Researcher: The site on this type II toxin-antitoxin system PemK/MazF family toxin mixes greasy side chains with charges and exposed backbone. A binder has to cover the nonpolar surface without leaving polar groups stripped of water and unpaired.

The target is: MVYIPKQRDLVWIDFDPSKGKEIKKRRPALVISTNGYNRTTGFCIVSPITSNVVRSNPTYYTLNEELETKGQVAVAQIYTMDYSKEANRNIQYIEQLELEDFLMIQQIEIQIFGFKYM

The starting minibinder, 63 residues long, is: MPKKLKTAEDLVKYLKKIAKKHGMEPTIPEEILKSEKMKKAIMLFLALVGTEKEVKEFLEAIQ

How do they meet?

Modeller: The structures and outcomes here are all computed, and none is measured. A short binder strand and its flanking loops hydrogen-bond to the target backbone at G114, K116 and M118, while binder L15, A19, P26 and F45 surround target F115. The binder's third and fourth helices cover a second patch, around target Y37.

Researcher: What does T27D do, in the loop after the binder's strand?

Modeller: It is predicted to be highly deleterious. Binder T27 pairs backbone to backbone with target G114, makes a further hydrogen bond to that backbone, and rests against target K116. With aspartate, no reliable binding arrangement emerges. A carboxylate cannot donate a hydrogen bond as threonine's hydroxyl can, which may be the cause.

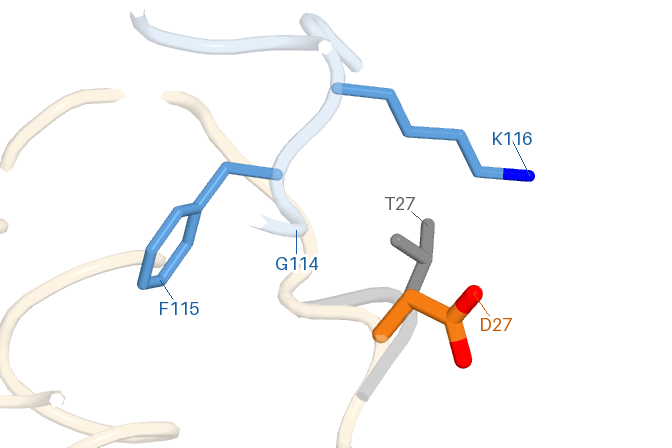
T27D is overlaid on the earlier pose beside target G114, F115 and K116, with the old side chain gray, the new one orange and target residues blue. These views use one predicted model apiece and draw its polar contacts as dashes; the description keeps to bonds found in a majority of the models.

Researcher: And L11F, in the binder's first helix?

Modeller: That variant is far inferior by the score. Binder L11 has no consistent contact with the target, yet phenylalanine leaves the binder's placement uncertain. Contacts don't explain this, though the larger ring might disturb the binder's own packing.

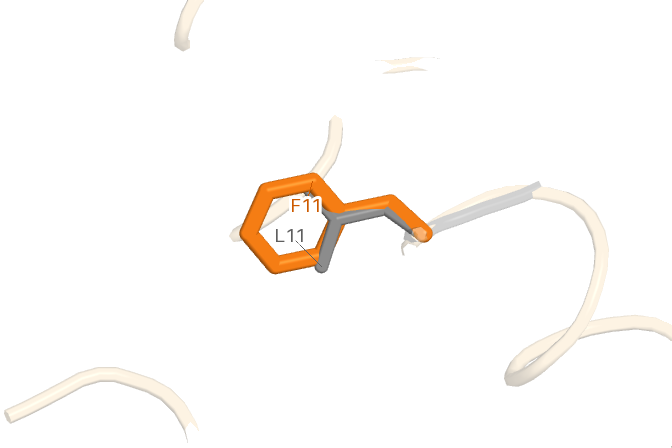
L11F is superimposed on the earlier pose, with no target residue near enough to draw.

Researcher: How does L59V fare in the fourth helix?

Modeller: The modelled interaction gets much weaker. Binder L59 only grazes target T40 and T41, and the shorter valine keeps no steady contact. That is little to lose for so large an effect, so valine's poorer fit to a helix may contribute.

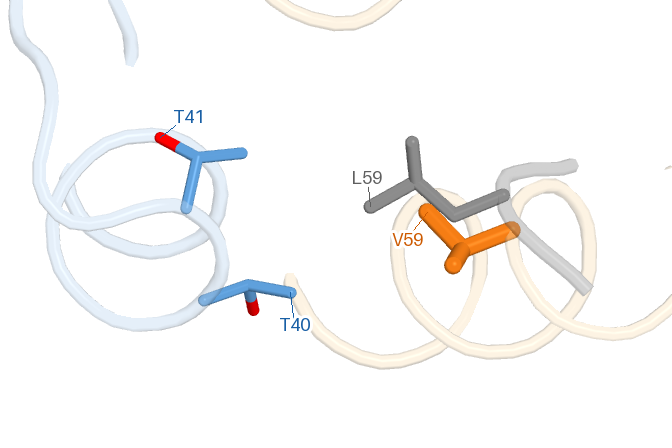
L59V is shown with target T40 and T41.

Researcher: What about I28D, in the binder's loop?

Modeller: It is predicted to be severely damaging. Binder I28 lies against target G114, and the aspartate variant cannot be placed with confidence. Glycine leaves room for a nonpolar side chain to approach the backbone, whereas a charge there probably pays heavily for shedding water.

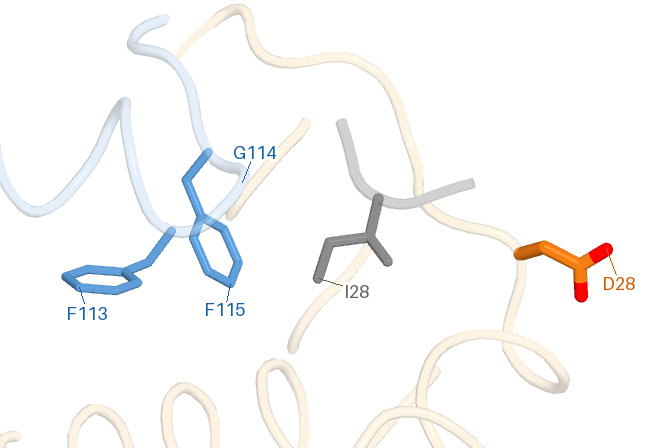
I28D is overlaid on the earlier pose near target F113, G114 and F115.

Researcher: What happens with L59I?

Modeller: It is inferior by the score. Isoleucine still brushes target T40 but loses leucine's light touch on T41. Like valine, it branches close to the backbone, so both results suggest that this helical position prefers leucine's shape.

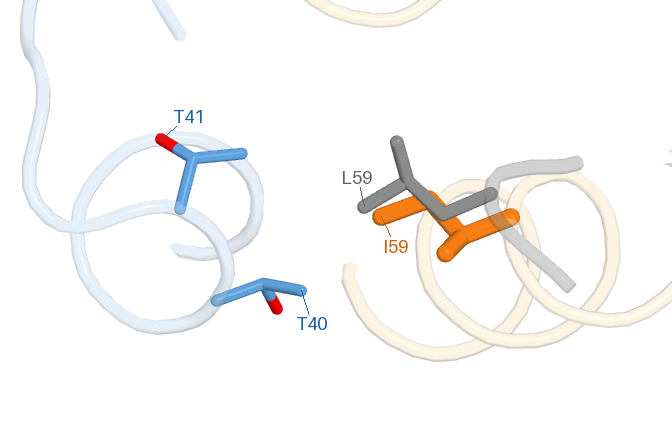
L59I appears beside target T40 and T41.

Researcher: And I28A together with V55I, in the fourth helix?

Modeller: The pair is predicted to be strongly deleterious. In the running best, still the starting design, binder I28 meets target G114 and binder V55 sits against target Y37 and T40. The variant has no dependable pose. Alanine may leave a gap, or isoleucine may crowd its neighbours, but the effects cannot be separated.

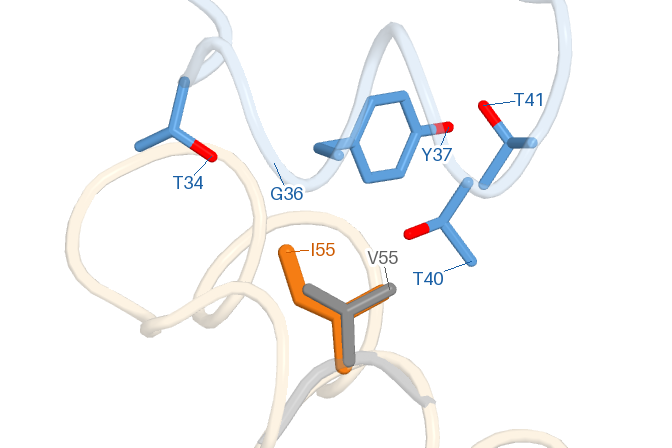
V55I is overlaid on the earlier pose with target T34, G36, Y37, T40 and T41.

Researcher: What comes of K37A with K40P, in the binder's third helix?

Modeller: Together they are predicted to be beneficial, and this variant becomes the running best. Neither position holds a steady target contact before or after, so contacts offer no explanation. Removing two nearby positive charges could ease repulsion within the binder, and proline could restrain the early part of the helix. Neither edit can be credited alone.

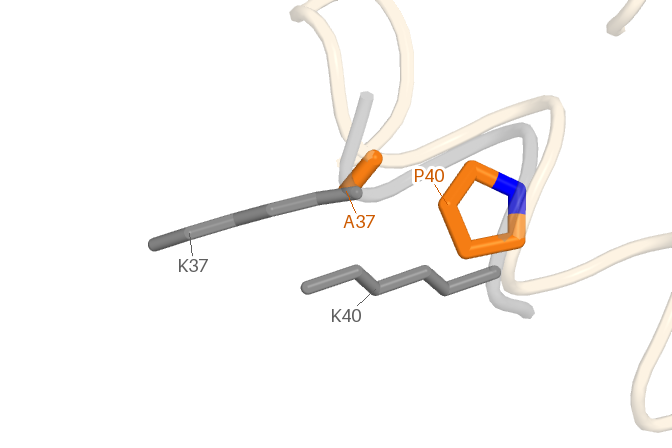
K37A and K40P are shown, with no target residue within drawing range.

Researcher: With those carried forward, what does K20D do in the first helix?

Modeller: The modelled interaction becomes far weaker. Binder K20 leans on target M118, and aspartate does too, so the contacts don't account for it. The charge reversal, or aspartate's low preference for helices, may unsettle this part of the binder.

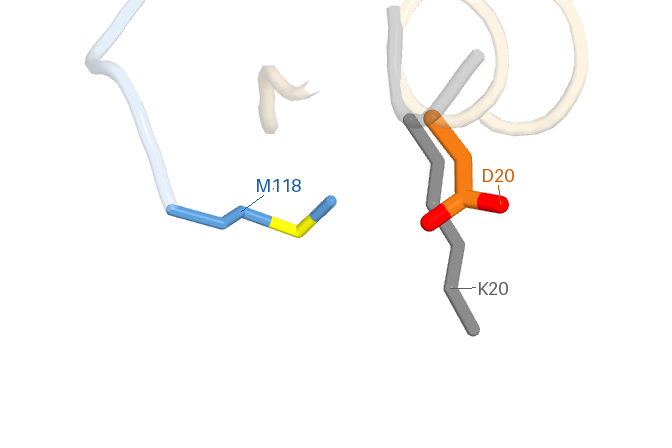
K20D is shown next to target M118.

Researcher: How about T27K?

Modeller: It is far inferior by the score. Lysine keeps the backbone pairing with target G114, but loses threonine's extra hydrogen bond and its packing on G114 and F115. It also puts a positive charge beside target K116. Elsewhere, binder M24, I28 and L44 lose contact with target K116, G114 and I78, respectively. Since both charges fare badly here, threonine's compact shape and hydroxyl probably matter most.

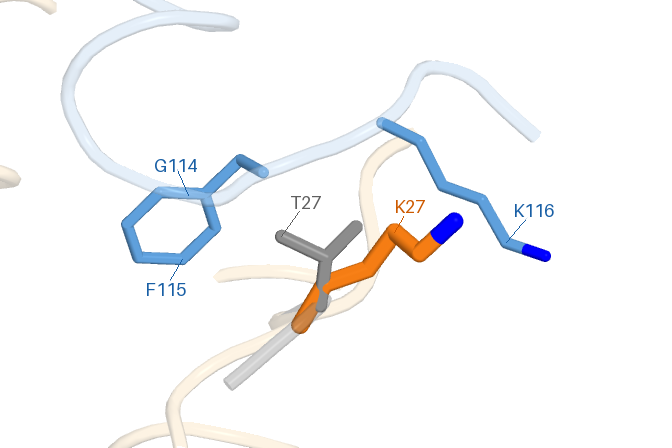
T27K appears with target G114, F115 and K116.

Researcher: What of E25H in the strand, combined with F45S in the third helix?

Modeller: The combination is predicted to be very damaging. Binder E25 forms a salt bridge with target K116, and binder F45 presses against target F115. After the edits, no trustworthy pose remains. Histidine gives up the negative charge and serine the aromatic surface, and either loss could be responsible.

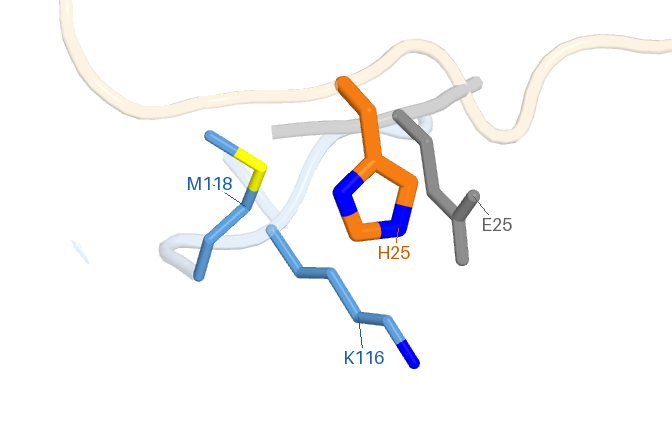
E25H is shown with target K116 and M118.

Researcher: And V49R, at the end of the third helix?

Modeller: It makes the modelled interaction much weaker. Binder V49 nestles against target I110, whereas arginine only skims target T34, Q106 and Y117. The backbone of binder L48 also loses its hydrogen bond to target Q106. A long, charged side chain seems poorly suited to this small nonpolar contact.

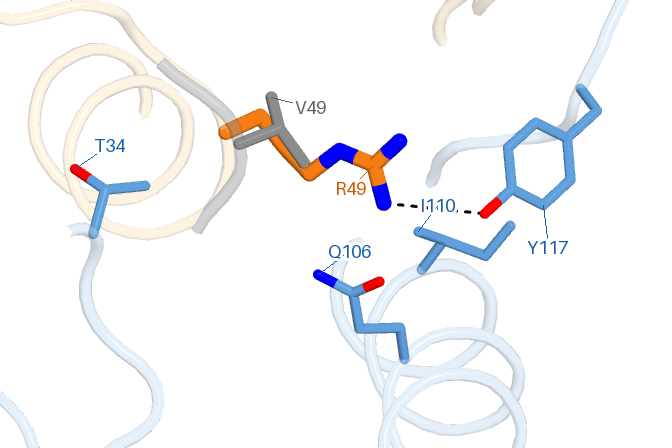
V49R is drawn among target T34, Q106, I110 and Y117.

Researcher: What does E25A do alone?

Modeller: It is predicted to be deleterious. Alanine retains the backbone hydrogen bond with target K116 and the contact with target M118, but loses the salt bridge and packing against K116. This suggests that glutamate's side chain adds something beyond strand pairing, plausibly by matching the lysine's charge.

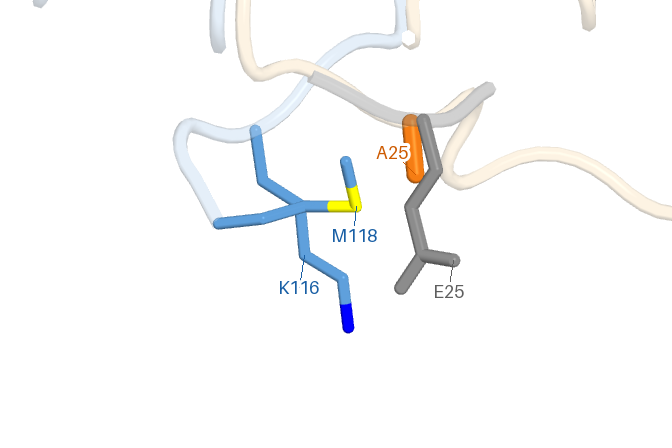
E25A appears beside target K116 and M118.

Researcher: How does L15Y fare in the first helix?

Modeller: By the score, it is greatly inferior. Binder L15 is part of the nonpolar lining around target F115, and with tyrosine the binder has no clear position on the target. The bulky ring may not fit, and its hydroxyl could be buried without a partner.

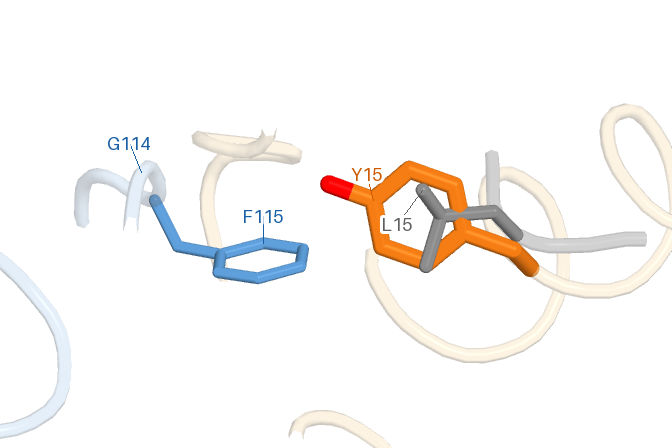
L15Y is superimposed on the earlier pose near target G114 and F115.

Researcher: What about A41L, in the third helix?

Modeller: It is predicted to be advantageous, and joins K37A and K40P in the running best. Binder A41 makes no regular contact with the target, while leucine reaches target F115. The longer aliphatic side chain probably fills spare room beside the ring and shields more of it from water.

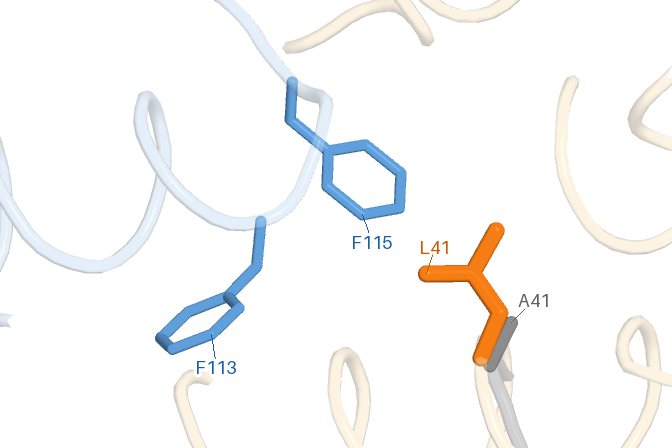
A41L is shown with target F113 and F115.

Researcher: And L15F on that background?

Modeller: The modelled interaction gets weaker. Phenylalanine touches target F115 as leucine does, but binder L41 loses its contact with that ring, and binder T27 no longer packs against target G114. Taken with L15Y, this suggests that aromatic bulk here displaces neighbours even without a hydroxyl.

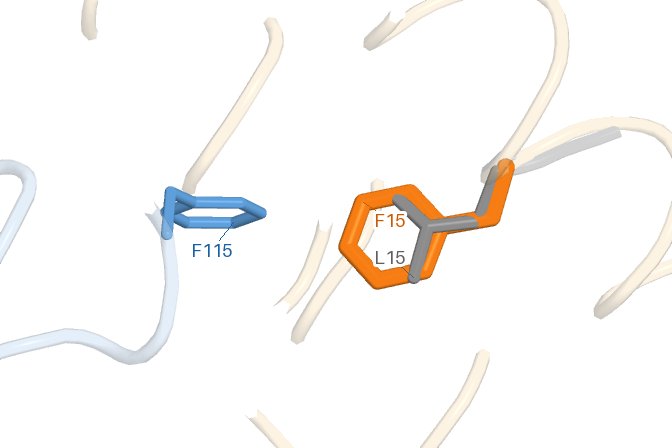
L15F is drawn beside target F115.

Researcher: What happens with I28S?

Modeller: It is predicted to be damaging. Serine scarcely reaches target G114, which isoleucine covers. Binder L48 gains a contact with target F113, but binder L41, L44 and A47 lose theirs with target F115, I78 and I45, respectively. The variants at this position are all consistent with isoleucine's nonpolar bulk helping to seat the loop and the third helix.

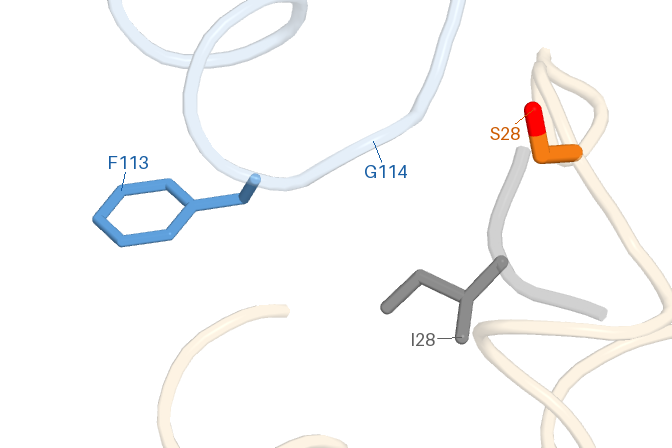
I28S appears with target F113 and G114.

Researcher: What about L15Y with G23N, in the loop before the strand?

Modeller: This variant is far inferior by the score. Binder L15 contacts target F115, and binder G23 makes a backbone hydrogen bond with target M118. With both replaced, the arrangement of the complex is uncertain. Asparagine might restrict the turn, but L15Y is already very damaging alone in an earlier design, so G23N cannot be judged.

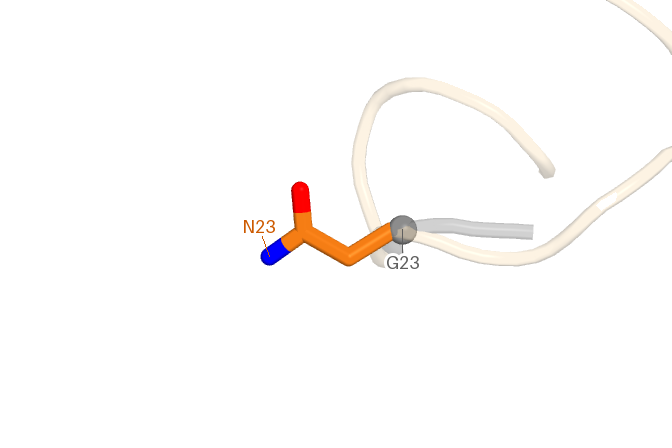
G23N is overlaid on the earlier pose, with no target residue close enough to draw.

Researcher: And M24L, in the binder's strand?

Modeller: It is predicted to be neutral, and the running best keeps methionine. Binder M24 lies against target I110, K116 and Y117. Leucine preserves the contacts with I110 and Y117, which suggests that either nonpolar side chain covers that surface adequately.

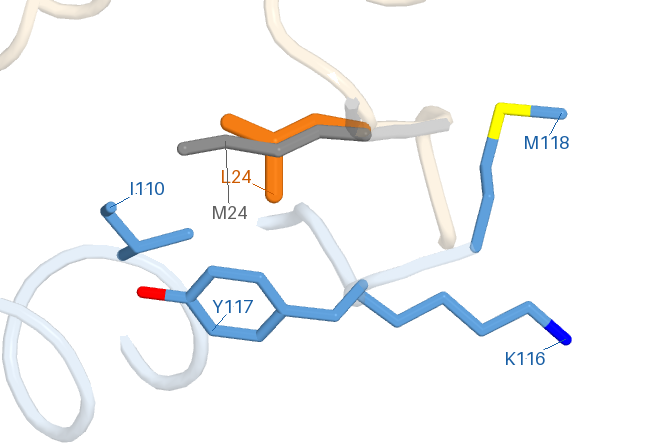
M24L is shown with target I110, K116, Y117 and M118.

Researcher: Which design is best overall?

Modeller: The one carrying K37A, K40P and A41L. It is superior to the start by the score, and its interface is predicted with confidence.

Its sequence is: MPKKLKTAEDLVKYLKKIAKKHGMEPTIPEEILKSEAMKPLIMLFLALVGTEKEVKEFLEAIQ

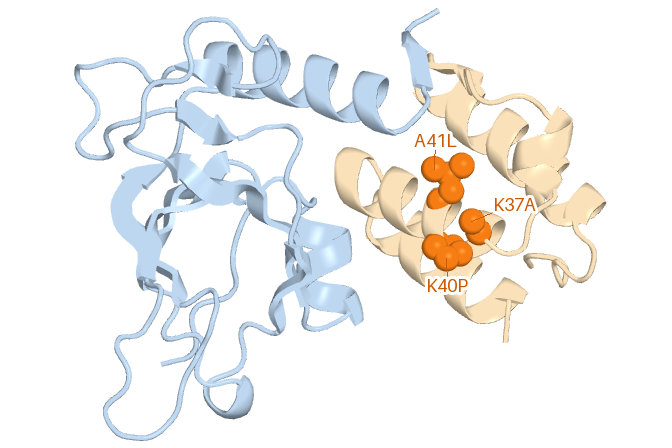
The whole final complex shows the target in pale blue and the binder in pale orange, with side chains that differ from the start as orange spheres.

Researcher: What does this target want from a binder?

Modeller: The predictions favor a close nonpolar enclosure for target F115, built from binder L15, A19, P26, L41 and F45. Leucine suits both 15 and 41, while aromatic rings at 15 are disfavored. Beside this enclosure, they favor backbone pairing through binder G23, E25 and T27, with an acid at 25 facing target K116, threonine at 27 and isoleucine at 28 against target G114, and methionine or leucine at 24.

On the other patch, the modelled interface has binder M43, A47 and V55 against target Y37, binder L44 and L48 on neighbouring nonpolar residues, and binder E52 paired with target R39, though no variant isolates their contributions. The predictions also favor valine at binder 49, leucine at 59, and alanine at 37 together with proline at 40. They argue against charges at binder 27, small or polar residues at 28, arginine at 49, aspartate at 20 and phenylalanine at 11, where even a side chain with no steady target contact appears to matter.